Engineer: The target is a recombinase family protein from an unclassified Streptomyces, possibly a single domain: MKPLIYGYMRLFSDVTDQQVYATEQEMRRFAQAAGFQLAAVFHDVESGSHEAFYELGVALRRADAHDVVLPSLPHLSTNDVLQDALLDCLEDRFQAQVHVLATPATQDNLSPADKR

The starting antibody Fv is: VH: QVQLQQSDAELVKPGASVKISCKASGYDLIYHDLHWVKQKPEQGLEWIGYILPLYDYAKYNEKFKGKATLTADKSSSTAYMQLNSLTSEDSAVYFCKMDNIGYWGQGTTLTVSS VL: DIVMTQSQKFMSTSLGNRVSVTCKASQNVSKRVAWFQQKPGQSPKTLIYSASDRASGVPDRFTGSGSGTDFTLTINNVQSEDLAEYFCQQLTKTFITFGGGTKLEIK

The predicted pose of the binder on its target:
């Protein structure tokens, strides 16, 4: 009876299978902690591809689901304009709440020159 | 080379509708936000809205809701803007524009004349 | 709505000079500002995006700066082909507003 959540991530060209698996495990831990059941994780490869993002929208509608988890916003797009438009679409058309796994700032600050 | 090719100038009567096209070549518009912009002589630029063709999802400037309808044909990489209930205030040059990377169509001049 | 204000409607300069076109946002837009050049009878051409990034094929004498609310397009070593109108634009949350434009005349 737990609400469904769907994961979405982009497989950047330098990502390893181990990193993909670790990210999926982070999504699973998030879902468990937040009271969701992780139904599926959609993966887009390469820049310019949004096939899996399209399938995410189909899955949300089919399951009447309203929650999506991402590793970080750049997984939607590294283009800020398109990133915002994709967020708008998820929130407005699909009535989905977007969850982000980690704050990038805490990952970045182990060096004395870590503010940027 | 990316190009946005718009349909030809239109001369129409008040009360009519018009459909302006924007065809992308050298680039697939299906995965990107495509914006429409109005320019009247000496009155600057005005944003109408955008479409995400992949989801057929459009967002509009409140001023243009009911005036403009944005659609796209994914198979032909072509976007459309329909303008309804035309008045002389709709006479302008209309541009399509791909996201913030800077590709603009050549413009379509619309003249609404009684 | 975010208002983009270009306080100078007209500017006049001489060949080789440095000119700065300014644009002020009514609220913080971070670095989400672009600059366009529009020559008479032509469509706009993007010069700068993300406040300071030059678009492909734009000469390095065009530079953009600023963040938050105050933005500047600087044209160094002004050339005769720089006769144009210059517009700023912000894009936050997929909502675009434009500055009113600044016409540059070259004497």
């Amino acid at each position: 009876m737990k609400p469904l959540i769907y994961g979405y991530m982009r497989l950047f060209s330098d990502v390893t299978d181990q990193q993909v698996y670790a990210t999926e495990q982070e999504m699973r831990r998030f879902a468990q902690a937040a009271g969701f059941q992780l139904a599926a994780v959609f993966h887009d490869v390469e820049s310019g591809s949004h096939e899996a993002f399209y399938e995410l929208g189909v899955a949300l509608r089919r399951a009447d689901a309203h929650d999506v988890v991402l590793p970080s916003l750049p997984h939607l797009s590294t283009n800020d304009v398109l990133q915002d438009a994709l967020l708008d679409c998820l929130e407005d058309r699909f009535q989905a709440q977007v969850h982000v796994l980690a704050t990038p700032a805490t990952q970045d600050n182990l060096s004395p020159a870590d503010k940027r | 080379q990316v190009q946005l090719q718009q349909s030809d100038a239109e001369l129409v009567k008040p009360g009519a509708s018009v459909k302006i096209s924007c065809k992308a070549s050298g680039y697939d518009l299906i995965y990107h936000d495509l914006h429409w912009v109005k320019q009247k002589p000496e009155q600057g630029l005005e944003w109408i809205g955008y479409i995400l063709p992949l989801y057929d999802y459009a967002k509009y400037n409140e001023k243009f809701k009911g005036k403009a309808t944005l659609t796209a044909d994914k198979s032909s990489s072509t976007a459309y803007m329909q303008l309804n209930s035309l008045t002389s205030e709709d006479s302008a040059v209309y541009f399509c524009k791909m996201d913030n990377i800077g590709y603009w169509g050549q413009g379509t001049t619309l003249t609404v004349s009684s | 709505d975010i208002v983009m204000t270009q306080s100078q409607k007209f500017m006049s300069t001489s060949l080789g000079n440095r000119v700065s076109v300014t644009c002020k946002a009514s609220q913080n837009v971070s670095k989400r500002v672009a600059w366009f050049q529009q020559k008479p009878g032509q469509s706009p051409k993007t010069l700068i995006y993300s406040a300071s990034d030059r678009a492909s094929g734009v000469p390095d004498r065009f530079t953009g700066s600023g963040s938050g609310t105050d933005f500047t397009l600087t044209i160094n070593n002004v050339q005769s082909e720089d006769l144009a109108e210059y517009f700023c634009q912000q894009l936050t949350k997929t909502f675009i507003t434009f500055g009113g434009g600044t016409k540059l005349e070259i004497k």

How does it sit?

Analyst: It lies mainly along the target's Asp80 to Phe94 helix, with heavy CDR-H2 also reaching Phe53 and Tyr54. Heavy Lys59 and light Arg32 form salt bridges with target Asp88 and Asp84, respectively. Numbering runs sequentially along each chain, and binder residues are marked heavy or light. All structures and binding verdicts here come from computation, not experiment.

Engineer: What does heavy Asp33Leu + Asp99Tyr do?

Analyst: Predicted affinity falls. Heavy Asp33 grazes target Val81, Leu82 and Ala85, and heavy Asp99 rests against Val81. The mutant cannot be placed reliably, so neither mutation can be singled out.

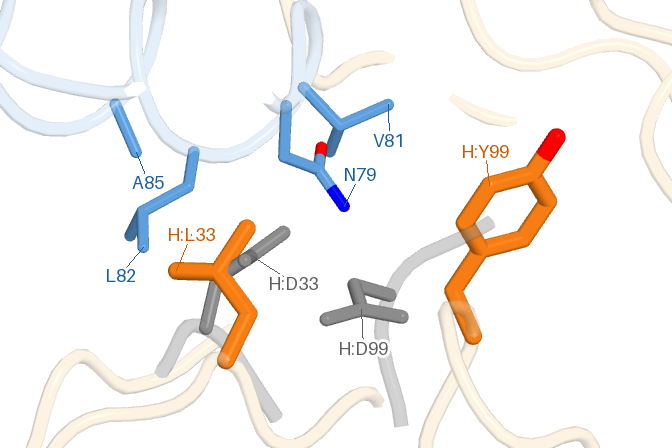
Heavy Asp33Leu + Asp99Tyr near target Val81, Leu82 and Ala85, with old side chains gray, new ones orange and target residues blue. Dashes in these pictures mark polar contacts in a single prediction; the text counts only contacts that most of the models share.

Engineer: And heavy Leu54Ala + Tyr55Phe?

Analyst: This mutant is superior by the score and becomes the template. Heavy Ala54 largely withdraws from target Tyr54. Heavy Phe55 gives up tyrosine's hydrogen bonds to the target backbone at Phe53 and Tyr54, but stays against those residues and Cys89 and adds Leu86. A plain ring may suit this hydrophobic patch, though either mutation could be responsible.

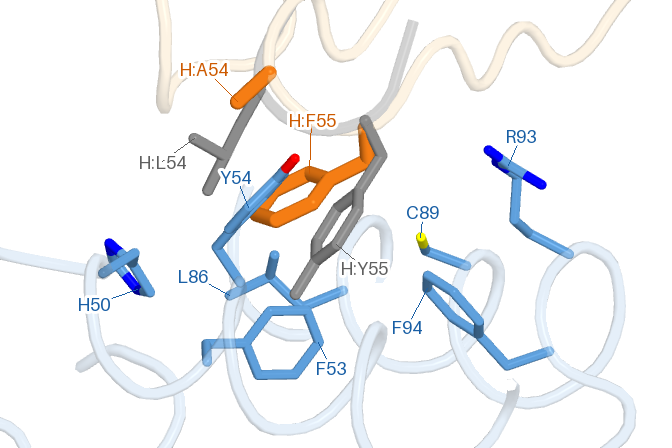
Heavy Leu54Ala + Tyr55Phe beside target Phe53, Tyr54, Leu86 and Cys89.

Engineer: What about heavy Leu52Val?

Analyst: It is far less likely to bind, by the model. The leucine lies against target Ala85, while valine yields no dependable placement. Perhaps the shorter side chain cannot reach the helix.

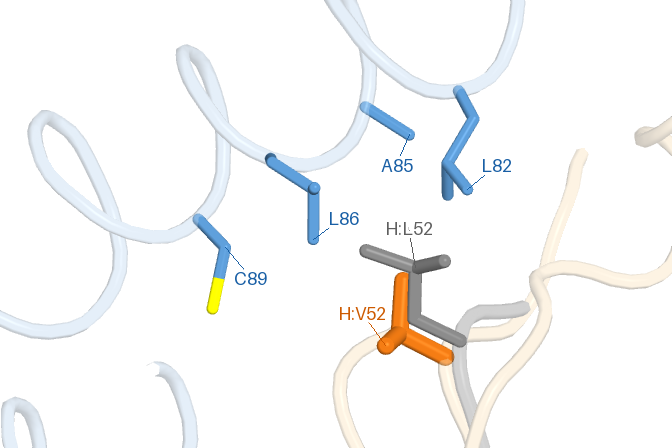
Heavy Leu52Val near target Leu82, Ala85 and Cys89.

Engineer: Heavy Tyr31Phe?

Analyst: Predicted affinity is essentially unchanged, and the template stays. Both rings contact target His50 and Glu51, so the hydroxyl appears dispensable.

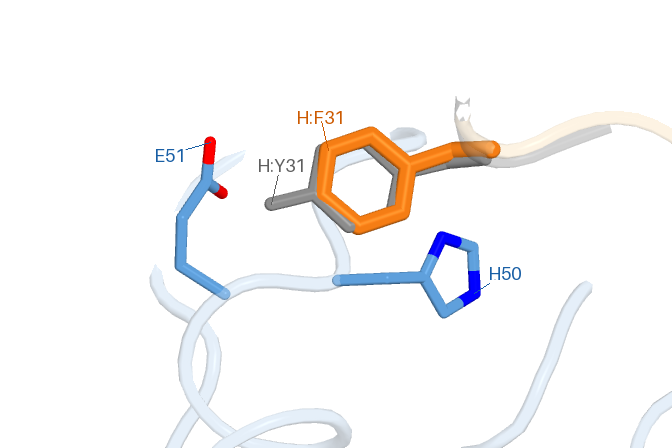
Heavy Tyr31Phe beside target His50 and Glu51.

Engineer: And heavy Tyr31Leu?

Analyst: That is inferior by the score. Leucine loses target Glu51 and only brushes Gly48, His50 and Leu82. A flat ring seems to cover this surface better than a branched chain.

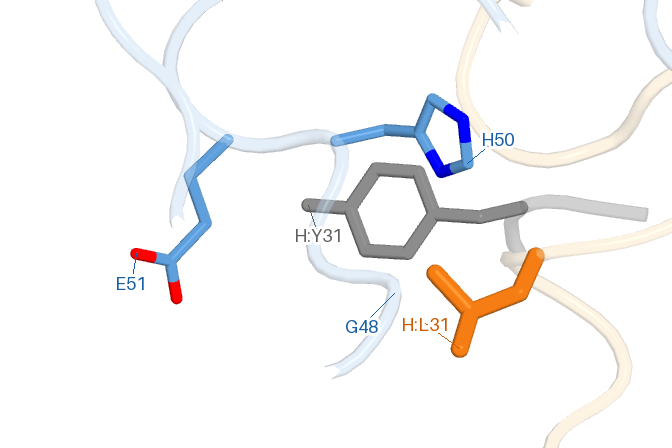
Heavy Tyr31Leu near target Gly48, His50 and Glu51.

Engineer: What happens with light Leu91His?

Analyst: Predicted affinity rises, making this the template. Leucine contacts only target Val81; histidine keeps that contact, leans on Asp80 and hydrogen-bonds to it. A polar ring plausibly suits a spot where hydrophobic and acidic residues meet.

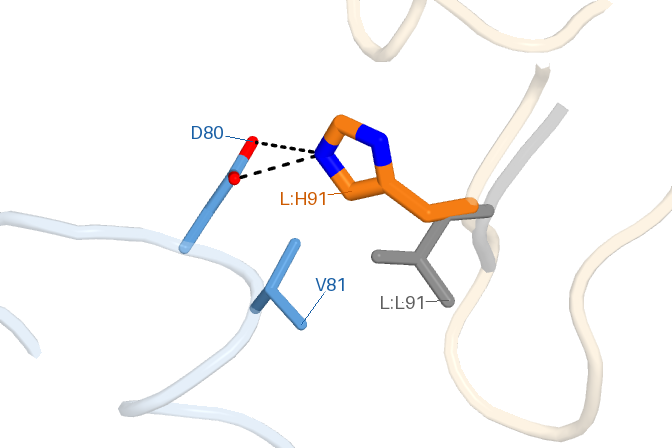
Light Leu91His beside target Asp80 and Val81.

Engineer: How does heavy Tyr31Phe + Asp33Leu fare?

Analyst: The model makes it less likely to bind. Heavy Phe31 keeps target His50 but loses Glu51 and Tyr54. Heavy Leu33 spreads from Leu82 onto Val81 and Ala85, while light His91 loses its hydrogen bond. Heavy Tyr31Phe alone is neutral on an earlier template, so suspicion falls on the leucine, without proof.

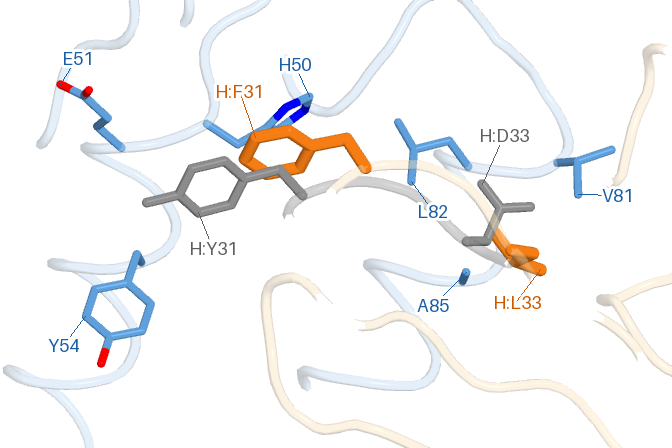
Heavy Tyr31Phe + Asp33Leu near target His50, Glu51, Val81 and Leu82.

Engineer: Heavy Ala54Ile + Asn100Arg?

Analyst: Predicted affinity falls sharply. Isoleucine restores close contact with target Tyr54, while arginine largely loses asparagine's contact with Asn79. Either larger side chain might be hard to accommodate, and the pair cannot say which.

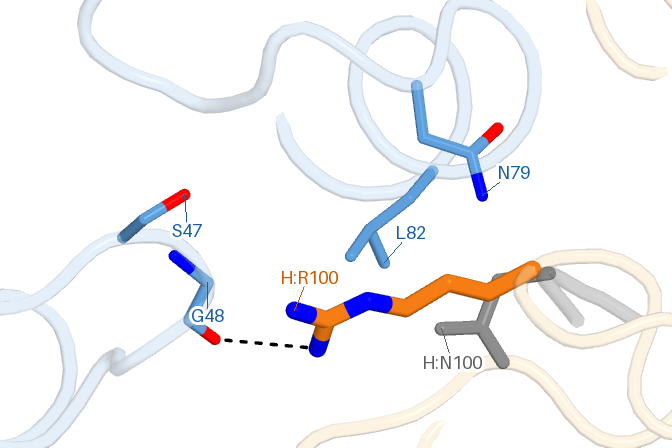
Heavy Asn100Arg near target Asn79 and Leu82.

Engineer: What about heavy Phe55Met + light Lys93Leu?

Analyst: By the score, it is inferior. Methionine keeps target Phe53, Tyr54 and Cys89 but loses Phe94. The light-chain leucine meets Asp84 and Leu87, giving up the salt bridge lysine makes to Glu91 in this template. Losing the ring, the charge or both could account for it.

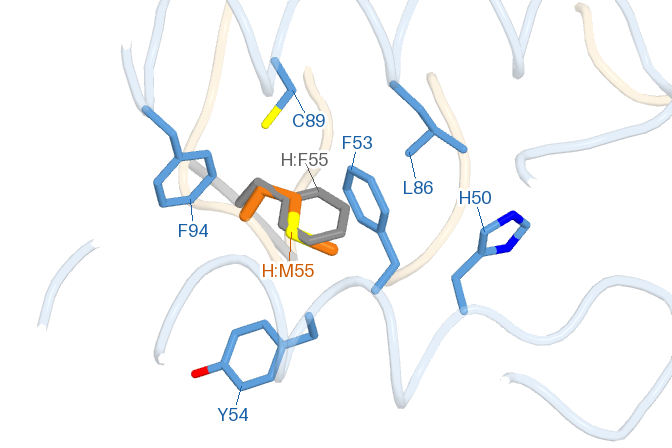
Heavy Phe55Met among target Phe53, Tyr54, Cys89 and Phe94.

Engineer: And heavy Tyr57His?

Analyst: The mutant is much less likely to bind, by the model. Tyrosine lies across target Asp88, Cys89, Asp92 and Arg93 and hydrogen-bonds to Asp92. Histidine loses Asp92 and bonds to Asp88 instead. Heavy Lys59 gains a salt bridge to Asp92, which apparently cannot replace tyrosine's reach.

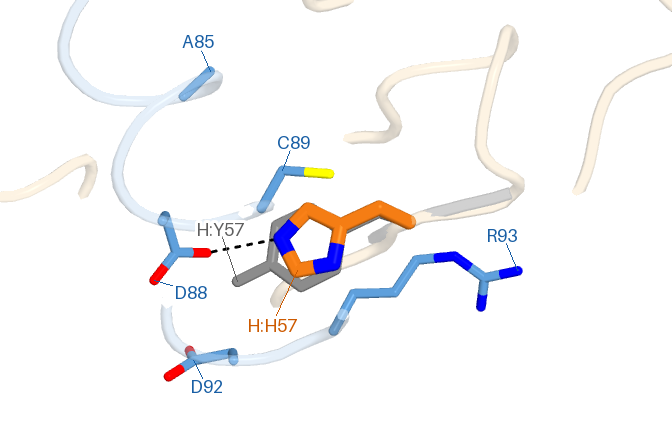
Heavy Tyr57His beside target Asp88, Cys89, Asp92 and Arg93.

Engineer: What does heavy Tyr31Arg do?

Analyst: It lowers predicted affinity. The ring's contacts with target His50, Glu51 and Tyr54 give way to a glancing touch on Leu82, and no salt bridge forms with Glu51. Light His91 also loses its hydrogen bond. Again, an aromatic side chain seems the better fit.

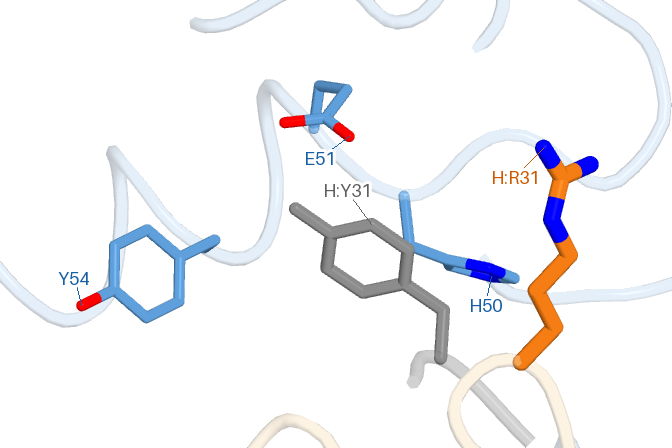
Heavy Tyr31Arg near target His50, Glu51 and Tyr54.

Engineer: Light Lys93Arg?

Analyst: This one is superior by the score and is carried forward as the template. Arginine keeps lysine's salt bridge to target Glu91, adds another to Asp88, and lies along Asp84 and Leu87. Its broad guanidinium group probably helps it span the acids. The gain comes despite light His91 losing its hydrogen bond to Asp80, so that bond looks nonessential.

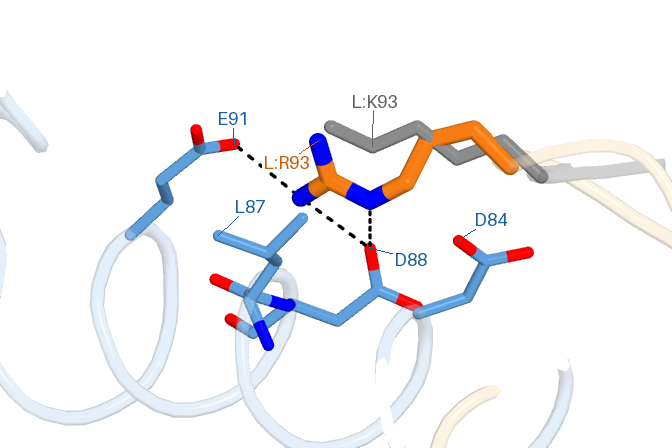
Light Lys93Arg beside target Asp84, Leu87, Asp88 and Glu91.

Engineer: How does heavy Tyr57His do on this template?

Analyst: Predicted affinity again falls steeply. Histidine still touches target Asp88, Cys89 and Arg93, but loses Asp92 and this time makes no hydrogen bond. The repeat supports a role for tyrosine's length and hydroxyl.

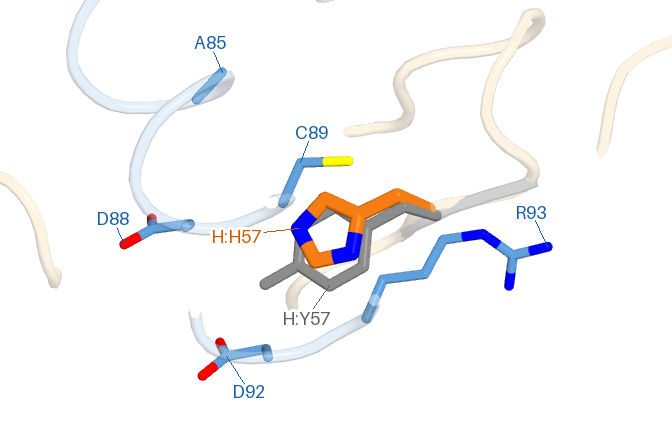
Heavy Tyr57His near target Asp88, Asp92 and Arg93.

Engineer: And heavy Asp33Leu alone?

Analyst: It is less likely to bind, by the model. Leucine adds target Val81 to aspartate's contacts with Leu82 and Ala85. However, heavy Tyr31 loses Glu51, heavy Leu52 loses Cys89, and heavy Asn100 loses its backbone hydrogen bond to Asn79. The added bulk may disturb neighboring loops, which would also fit both double mutants containing it.

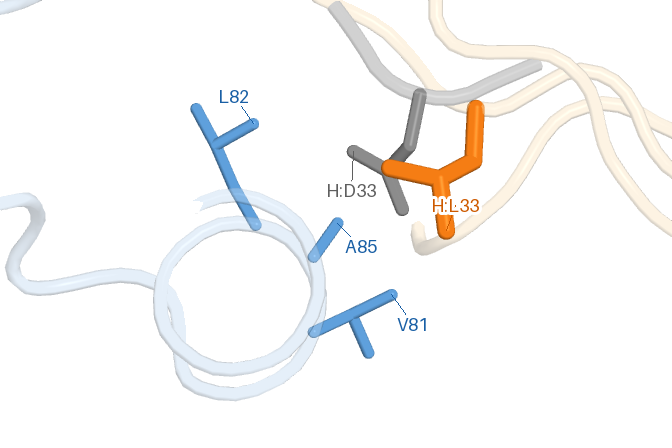
Heavy Asp33Leu beside target Val81, Leu82 and Ala85.

Engineer: What about heavy Tyr57Ile?

Analyst: The score rates it far inferior. Isoleucine trades all of tyrosine's contacts for target Ala85, and the antibody shifts. Heavy Tyr50 loses its hydrogen bond to Asp88, and heavy Leu52 leaves Ala85 and Cys89, although CDR-H1 gains contacts at Ser49 and His50. The tyrosine seems to hold CDR-H2 in register.

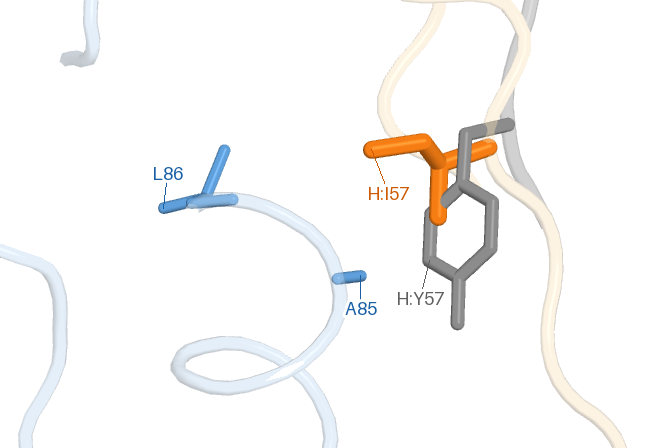
Heavy Tyr57Ile near target Ala85 and Leu86, with the old binder laid onto the new pose.

Engineer: Heavy Asn100Gln?

Analyst: Predicted affinity holds about level, so the template keeps asparagine. Glutamine only skims target Asn79, losing the close contact and backbone hydrogen bond, which suggests that these contribute little.

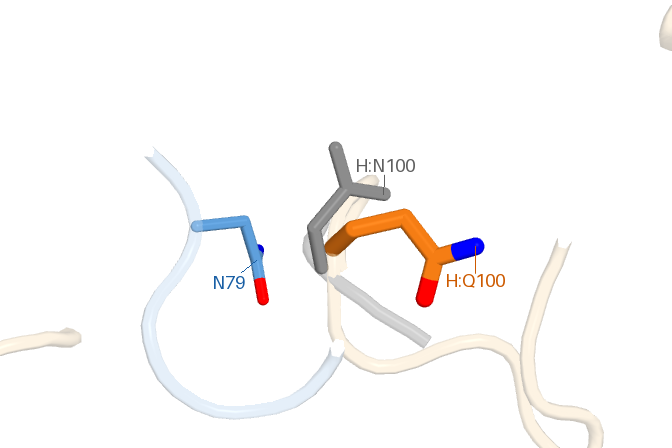
Heavy Asn100Gln beside target Asn79.

Engineer: And heavy Leu52Ser?

Analyst: Binding becomes far less likely, by the model. Leucine sits against target Ala85 and Cys89, whereas the serine mutant has no trustworthy placement. Since valine also fares badly, leucine's size and shape probably matter beyond hydrophobicity alone.

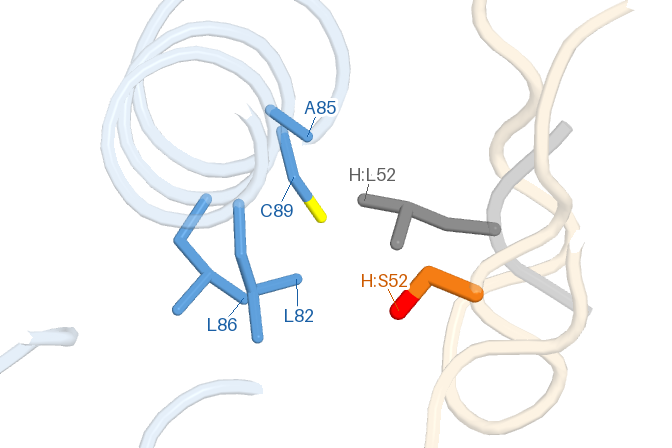
Heavy Leu52Ser near target Ala85, Leu86 and Cys89.

Engineer: What does heavy Tyr50Gln do?

Analyst: It causes a large fall in predicted affinity. Tyrosine covers target Ala85 and hydrogen-bonds to Asp88; glutamine loses the bond and scarcely reaches Ala85. The rigid ring likely both supplies contact and positions the hydroxyl.

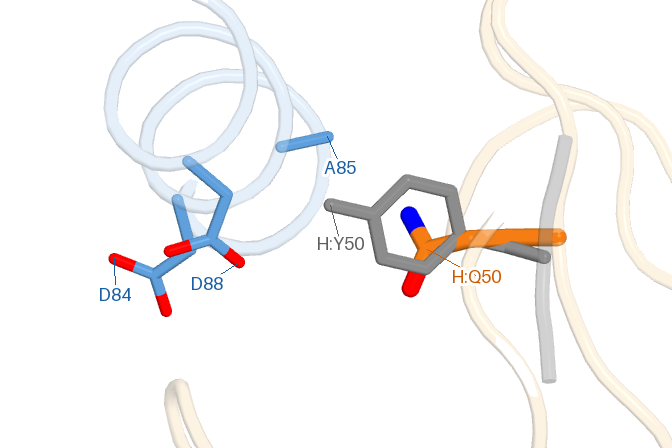
Heavy Tyr50Gln near target Asp84, Ala85 and Asp88.

Engineer: Which design comes out best overall?

Analyst: The template carrying heavy Leu54Ala + Tyr55Phe and light Leu91His + Lys93Arg. It is far superior to the start by the score, though its predicted interface is only moderately confident.

Its sequence is: VH: QVQLQQSDAELVKPGASVKISCKASGYDLIYHDLHWVKQKPEQGLEWIGYILPAFDYAKYNEKFKGKATLTADKSSSTAYMQLNSLTSEDSAVYFCKMDNIGYWGQGTTLTVSS VL: DIVMTQSQKFMSTSLGNRVSVTCKASQNVSKRVAWFQQKPGQSPKTLIYSASDRASGVPDRFTGSGSGTDFTLTINNVQSEDLAEYFCQQHTRTFITFGGGTKLEIK

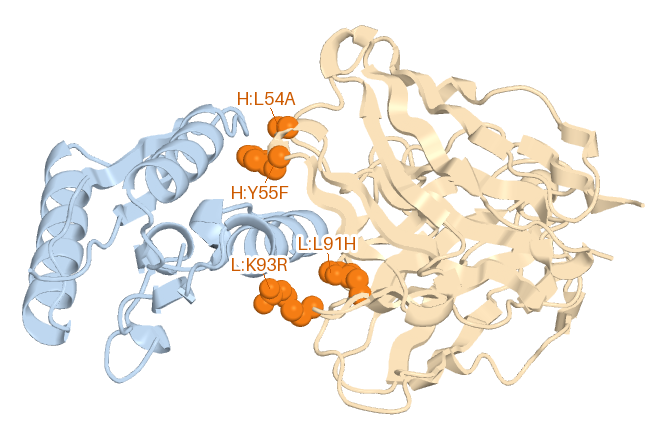
The whole final complex, with the target pale blue, the binder pale orange and side chains that differ from the start as orange spheres.

Engineer: So what does this target want from a binder?

Analyst: The predictions favor hydrophobic cover for target Ala85 and Cys89, surrounded by partners for the helix's acids. CDR-H2 carries the core: heavy Leu52 against that patch, heavy Tyr50 bonding to Asp88 and heavy Tyr57 bonding to Asp92. Heavy Phe55 suits the aromatic cluster at target Phe53, Tyr54 and Phe94, although its benefit is never separated from that of heavy Ala54.

At the edges, the predictions favor an aromatic ring at heavy 31, histidine at light 91 beside target Asp80 and Val81, and arginine at light 93 spanning Asp88 and Glu91. Heavy Lys59 and light Arg32 keep their salt bridges but are untested, and heavy 100 tolerates glutamine.

The model disfavors shrinking heavy Leu52, replacing heavy Tyr50 or Tyr57 with shorter side chains, removing the ring at heavy 31, and putting leucine at heavy 33, however inviting its hydrophobic neighbors look.